The binder covered a patch on a response regulator receiver domain from Acidobacteriaceae. One side of the patch was a helix with exposed leucines and valines, dotted with polar and charged groups. The other was a proline-containing loop leading into a further helix. The binder, a 64-residue minibinder, lay across both using its second and third helices.

Target sequence: MKQRVLIVDDDRLVADTLSLVFRLNGFDSEARYSAADGLNLARSFAPTLLLTDVTMPGESGLDLADAVAREMPDCKLMMLTAYESNTPHVEKHTARTRRPIRMLYKPVRPEELIREVHELLLA

Starting binder sequence: MSEEDLERLSIEELLEILWAFFQFYQDAKEAGDFDPEDFEFMKKFHKPLKKRIERELERRKRRQ

Computed backbone of the complex, before any changes:
């Protein structure tokens, strides 16, 4: 059974690129470009991993992660960010909600991203 | 790089190019270095690469 990775990022080039990387590495992957569209797809796609941006217009990646965690509690949560400044926001949210979110600061190679994803999915 | 050049590349080479594009794009966006023409160029570069990769993914699916 292939793992199912949902990518959500309002930057379409980012979301599409990440989706292609996962598909080349043997995952089923879909990209969406807003929290609302991401949640809507998640209900039929049933992702085993959500990879979302933290900051998006409208509802944030944290809002999306909360909704996915409630509706799909087995789905693992990951955020990929270029900004270490987002870490305190996510840590504060995690302390309040007690839901783990794996933070990954922009990986230098696709092998690193794929390795982190495999580790998260095995945990 | 032409679409014909992309057809000759291995999947490993395509992944390397895709990731180099991704890192360059992300770095430039964070630095605030993009004007509208730079953004349109990036889209024009990405489109044929995406199509080539999607053909490879479809070809792998048909071999199963």
């Amino acid at each position: 059974m292939k793992q199912r990775v949902l990518i959500v990022d309002d930057d379409r080039l980012v979301a599409d690129t990440l989706s292609l990387v996962f598909r080349l590495n043997g995952f089923d992957s879909e990209a969406r470009y807003s929290a609302a569209d991401g949640l809507n797809l998640a209900r039929s796609f049933a992702p085993t991993l959500l990879l979302t941006d933290v900051t998006m217009p409208g509802e944030s990646g944290l809002d999306l992660a909360d909704a996915v965690a409630r509706e799909m509690p087995d789905c693992k949560l990951m955020m990929l960010t270029a900004y270490e400044s987002n870490t305190p926001h996510v840590e504060k949210h995690t302390a309040r909600t007690r839901r783990p979110i794996r933070m990954l600061y922009k990986p230098v190679r696709p092998e690193e991203l794929i390795r982190e994803v495999h580790e998260l999915l095995l945990a | 790089m032409s679409e014909e050049d992309l057809e000759r590349l291995s999947i490993e080479e395509l992944l390397e190019i895709l990731w180099a594009f991704f890192q360059f794009y992300q770095d430039a966006k964070e630095a605030g270095d993009f004007d509208p023409e730079d953004f349109e160029f990036m889209k024009k570069f990405h489109k044929p690469l995406k199509k080539r990769i999607e053909r490879e993914l479809e070809r792998r699916k048909r071999r199963q």

The structures and changes in binding described here were all computed, and none was measured. Each candidate was made from the working design, the best so far, and compared with it. All mutations were in the binder.

The first candidate combined W19D, D27E, K50R and L57V. W19 had lain against target V21, P107, R109 and P110 and hydrogen-bonded to the V108 backbone. D27 had paired with target K106, K50 had touched D16 and L20, and L57 had met R23 and L24. Predicted binding was weaker. D19 formed a salt bridge with target R109, but that probably could not replace a broad aromatic surface. Both salt bridges to target K106 also disappeared.

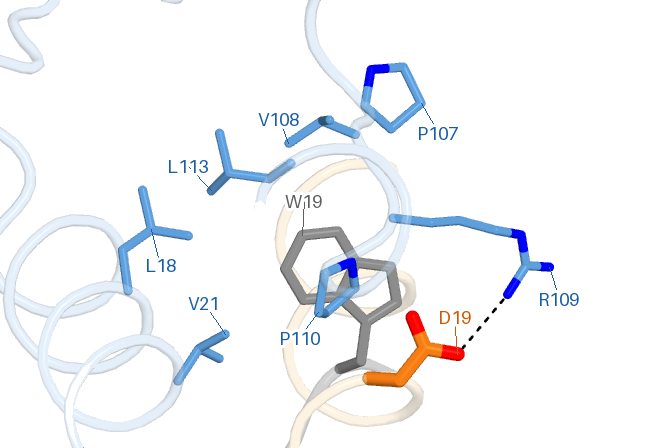
W19D near target V21, R109 and P110, with the old side chain gray, the new one orange and target residues blue. The close-ups each come from a single predicted structure, whose polar contacts are dashed; only those that persist from model to model count as bonds in the text.

Next came W19T, K43R and H46A. Alongside the tryptophan, these replaced two residues resting on target L13, of which H46 also hydrogen-bonded to T17. The result was a predicted loss. T19 reached only target P110, R43 found no lasting partner, and A46 gave up the hydrogen bond. Shrinking two rings likely left too much surface uncovered.

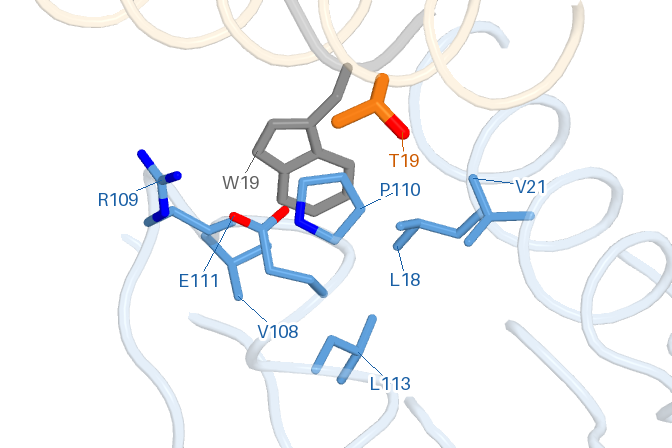
W19T beside target V21, V108 and P110.

L18F, H46R and L57E changed the leucine against target T17, the histidine at L13 and T17, and the leucine against R23 and L24. Together they were predicted to impair binding severely. No reliable bound arrangement emerged, so contacts could not explain why.

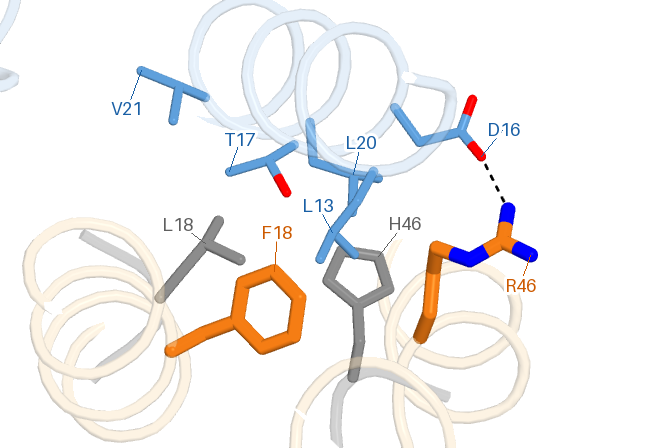
H46R and L18F with target L13, T17 and L20.

Another candidate carried L18V, F22W and E30L. L18 had touched target T17, F22 had nestled among V14, T17 and L18, and E30 had met A82 and paired with K106. Binding was predicted to weaken. V18 and L30 only grazed the target, and W22 kept just target V14, suggesting that the larger ring fitted poorly.

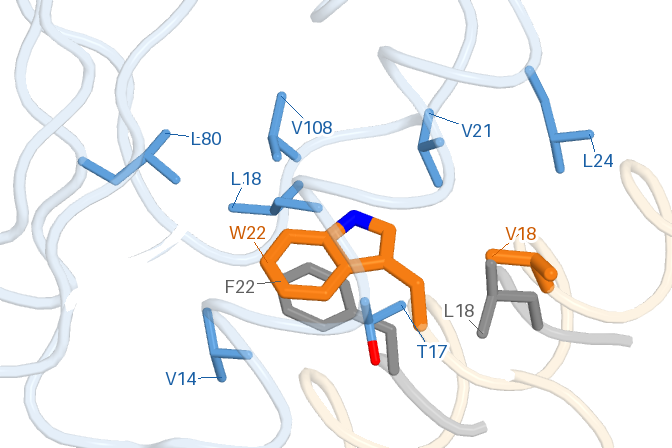
F22W and L18V near target V14, T17 and L18.

E30R, on its own, reversed the charge of the glutamate that touched target A82 and paired with K106. It was predicted to improve binding and joined the working design. R30 lay against target Y83, and binder Q23 gained a hydrogen bond to the P107 backbone. These contacts may have outweighed placing two positive charges together, though they did not fully explain the gain.

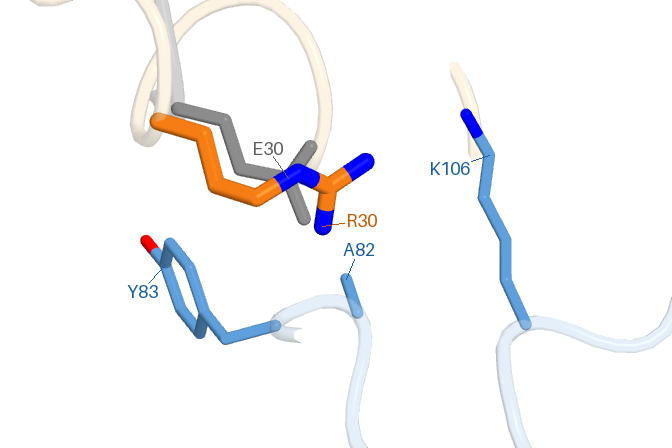
E30R among target A82, Y83 and K106.

L15I, W19Y, F21W and K50R followed. L15 had touched target V21, L24 and P110, while W19 spanned V21, the loop and L113. F21 had only brushed target L13 and T17, and K50 had rested on D16 and L20. This was a predicted gain, and all four were carried forward. Y19 hydrogen-bonded to target N25 and covered P110 and E111, W21 settled on L13, and I15 and R50 kept L24 and L20, respectively. Unlike aspartate or threonine, tyrosine preserved a ring at position 19, which may have helped, but no single mutation could be credited.

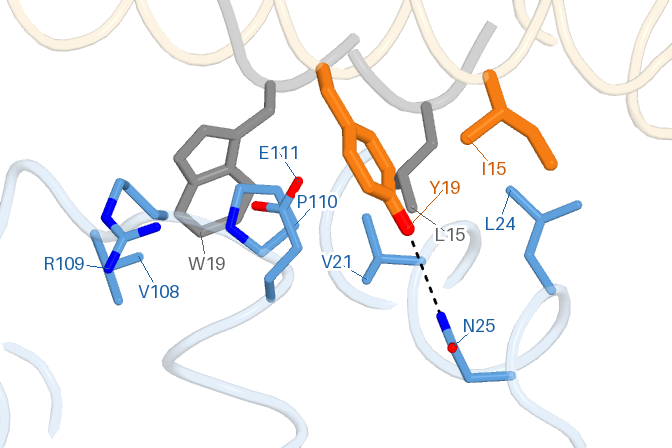
W19Y and L15I near target L24, N25, P110 and E111.

The next candidate made I15L, K29N and I53T. I15 had touched target L24, K29 had formed a salt bridge with D11, and I53 had covered L20 and L24. Predicted binding was much weaker. L15 and T53 kept their partners, but N29 hardly reached target D11, and binder Q23 lost its hold on the loop. Losing the charge pair and putting a polar group against leucines could both have contributed.

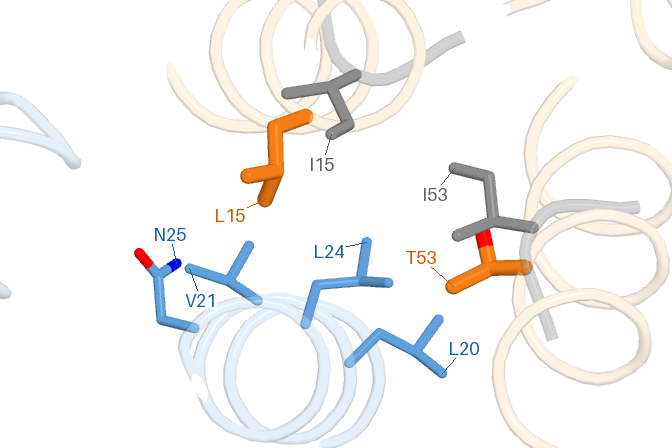
I53T and I15L beside target L20 and L24.

F22Y, Q23W and K29W brought in larger aromatics. F22 now touched target V14, T17, L18, V108 and P110, Q23 met R109 and hydrogen-bonded to the V108 backbone, and K29 paired with D11. The set was predicted to impair binding. W23 spread along the loop without that hydrogen bond, W29 had no stable contact, and Y22 lost target V14 and V108. Its hydroxyl may have been awkward in so nonpolar a site.

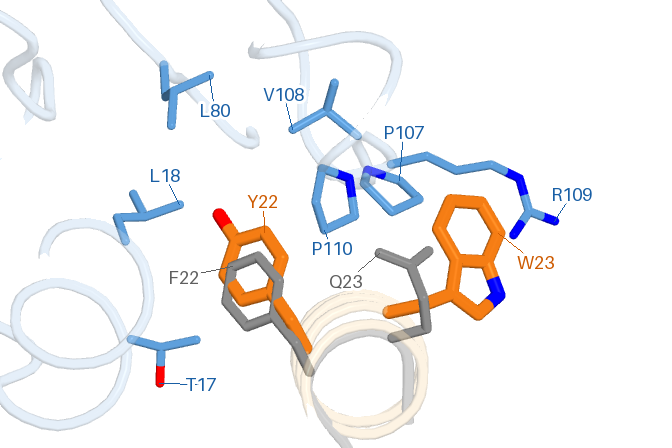
F22Y and Q23W with target L18, V108, R109 and P110.

Q23D, H46L, R50W and L57I altered the glutamine on the target loop, the histidine bonded to T17, and the residues covering L20 and L24. A large predicted loss followed. W50 and I57 touched more of the target, but D23 only skimmed the loop and L46 lost steady contact. Binder Y19 also lost its bond to target N25. Extra packing apparently did not make up for the missing hydrogen bonds.

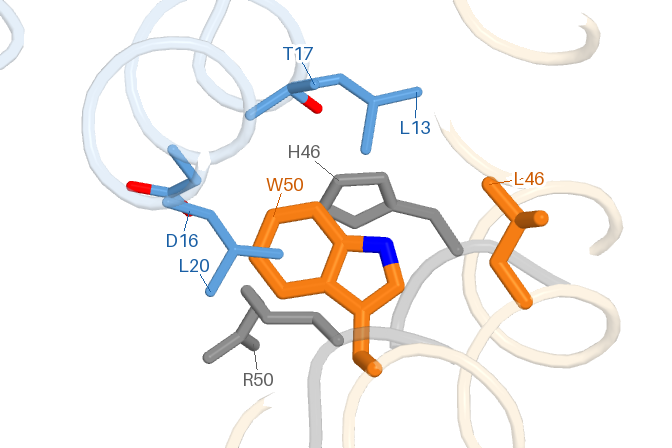
R50W and H46L along target L13, D16, T17 and L20.

F22M changed only the phenylalanine between the target's helix and its V108 and P110. Predicted binding fell. M22 kept target V14, T17 and L18 but no longer reached across, the binder shifted, and Y19 lost its bond to target N25. Taken with the tryptophan and tyrosine variants, this suggested that the site preferred phenylalanine's particular shape.

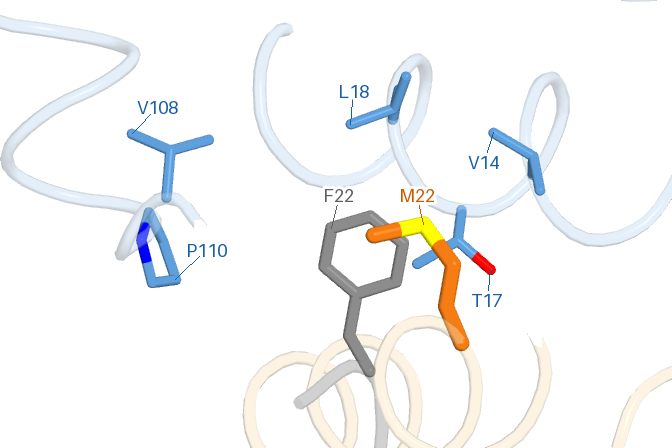
F22M among target V14, T17, L18, V108 and P110.

Q23L, Q26K and I53P replaced two glutamines that hydrogen-bonded to the target V108 backbone and the isoleucine over L20 and L24. They were predicted to impair binding greatly. The model gave no dependable complex to inspect, although proline could plausibly have disrupted the binder's third helix.

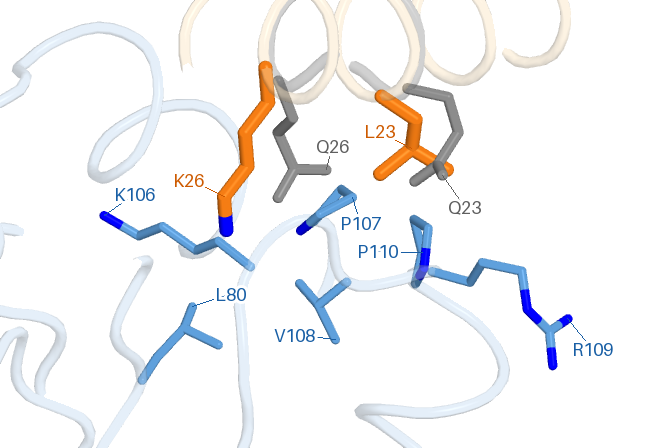
Q26K and Q23L, laid onto the earlier design's pose, near target P107, V108 and R109.

Q23M alone replaced the glutamine that touched target R109 and bonded to the V108 backbone. Predicted binding was essentially unchanged, and the working design kept Q23. Methionine lay against target V108 and R109, so nonpolar contact seemed to compensate for the hydrogen bond.

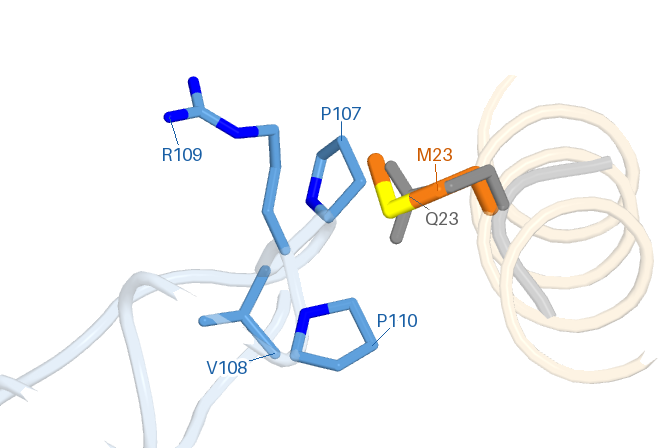
Q23M beside target V108 and R109.

L18T, W21M, Y25M and K29N came next. L18 had covered target T17 and L20, W21 had touched L13, Y25 had lain on L13 and V14 while bonding to D11, and K29 had paired with D11. The outcome was a predicted loss. T18 moved toward target V21 and L24, M21 met T17, and M25 kept only L13. N29 did hydrogen-bond to target D11, but binder F22 lost V14 and T17, suggesting that the aromatic cluster had loosened.

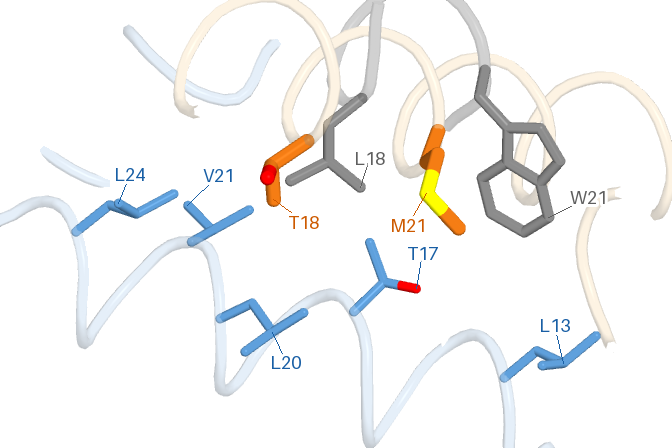
L18T and W21M near target L13, T17, L20 and L24.

F22R, Y25S, K43M and E54T replaced the central phenylalanine, the tyrosine bonded to target D11, the lysine on L13 and a glutamate paired with R23. Predicted binding was far weaker. No trustworthy placement was found, but burying arginine in a nonpolar site while removing a neighboring ring would be expected to cost a lot.

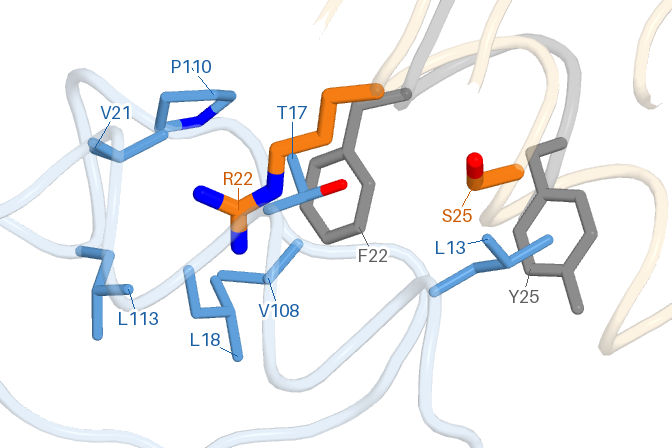
F22R and Y25S, laid onto the earlier design's pose, with target L13, T17, L18 and V108.

I11F, I15Q, L18V and L57F changed residues around one end of the patch. I11 had brushed target L24, I15 and L57 had rested on it, and L18 had covered T17 and L20. This was predicted to impair binding. All four new side chains touched target L24, but V18 left T17 and L20, and binder I53 lost L24. Crowding one leucine probably came at the expense of wider coverage.

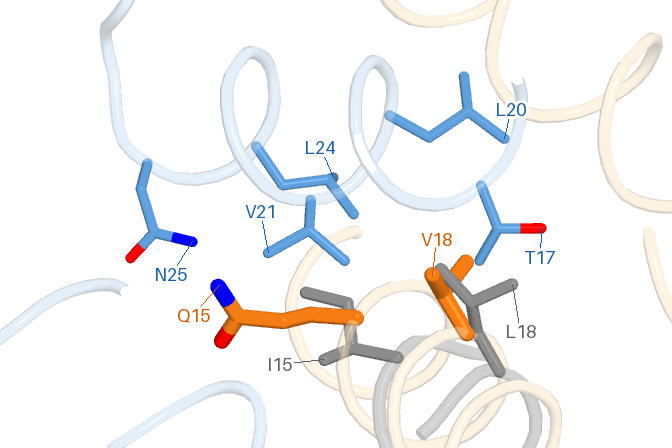
L18V and I15Q near target T17, L20 and L24.

Q23M was then combined with M42L and H46N. Q23 had held the target loop, M42 had made no lasting contact, and H46 had touched target L13 and bonded to T17. Predicted binding was stronger, and all three were kept. M23 lay on target V108 and R109, and L42 stayed out of contact. N46 preserved both of histidine's interactions, while binder R50 gained a salt bridge with target D16. Since Q23M alone had been neutral, the gain probably involved one or both of the other mutations.

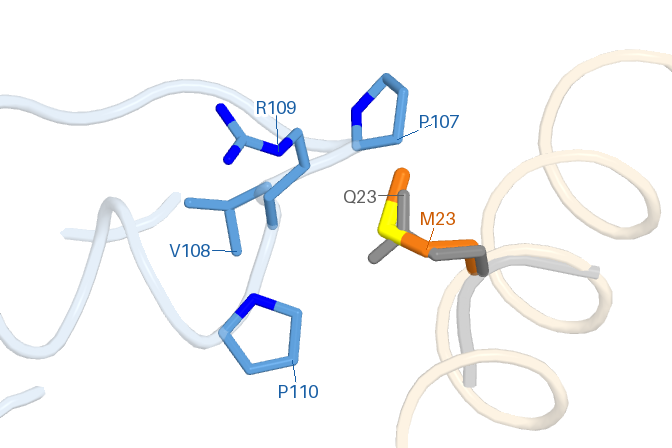
Q23M with target P107, V108, R109 and P110.

That candidate was the best overall, with predicted binding far stronger than at the start and a confidently modelled interface. It carried L15I, W19Y, F21W, Q23M, E30R, M42L, H46N and K50R.

Final binder sequence: MSEEDLERLSIEELIEILYAWFMFYQDAKRAGDFDPEDFEFLKKFNKPLRKRIERELERRKRRQ

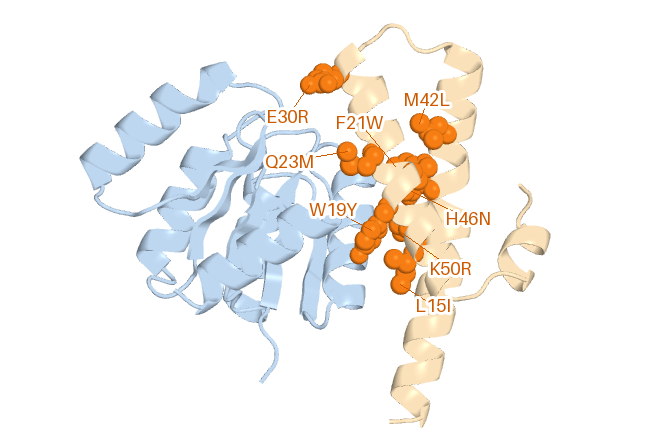
The final complex, with the target pale blue, the binder pale orange and side chains that differ from the start as orange spheres.

For this target, the predictions favor an aromatic core on the binder's second helix. F22 sat between the target's helix and P110, flanked by Y19 bonding to N25, W21 covering L13 and Y25 reaching D11. They also favor aliphatic side chains at binder positions 15, 18, 53 and 57 over target T17, L20 and L24. Around that core, the favored design matched polar partners: binder K29 with target D11, R50 with D16, E54 with R23, N46 with T17, and Q26 with the V108 backbone. Position 23 accepted glutamine or methionine, and arginine was preferred to glutamate at 30.

The predictions argue most directly against replacing F22. Because the other losses came from grouped mutations, the remaining cautions are less certain: avoid small residues at 19, losing the hydrogen bond at 46 or the positive charge at 29, replacing L18 or Y25, and putting proline within an interface helix.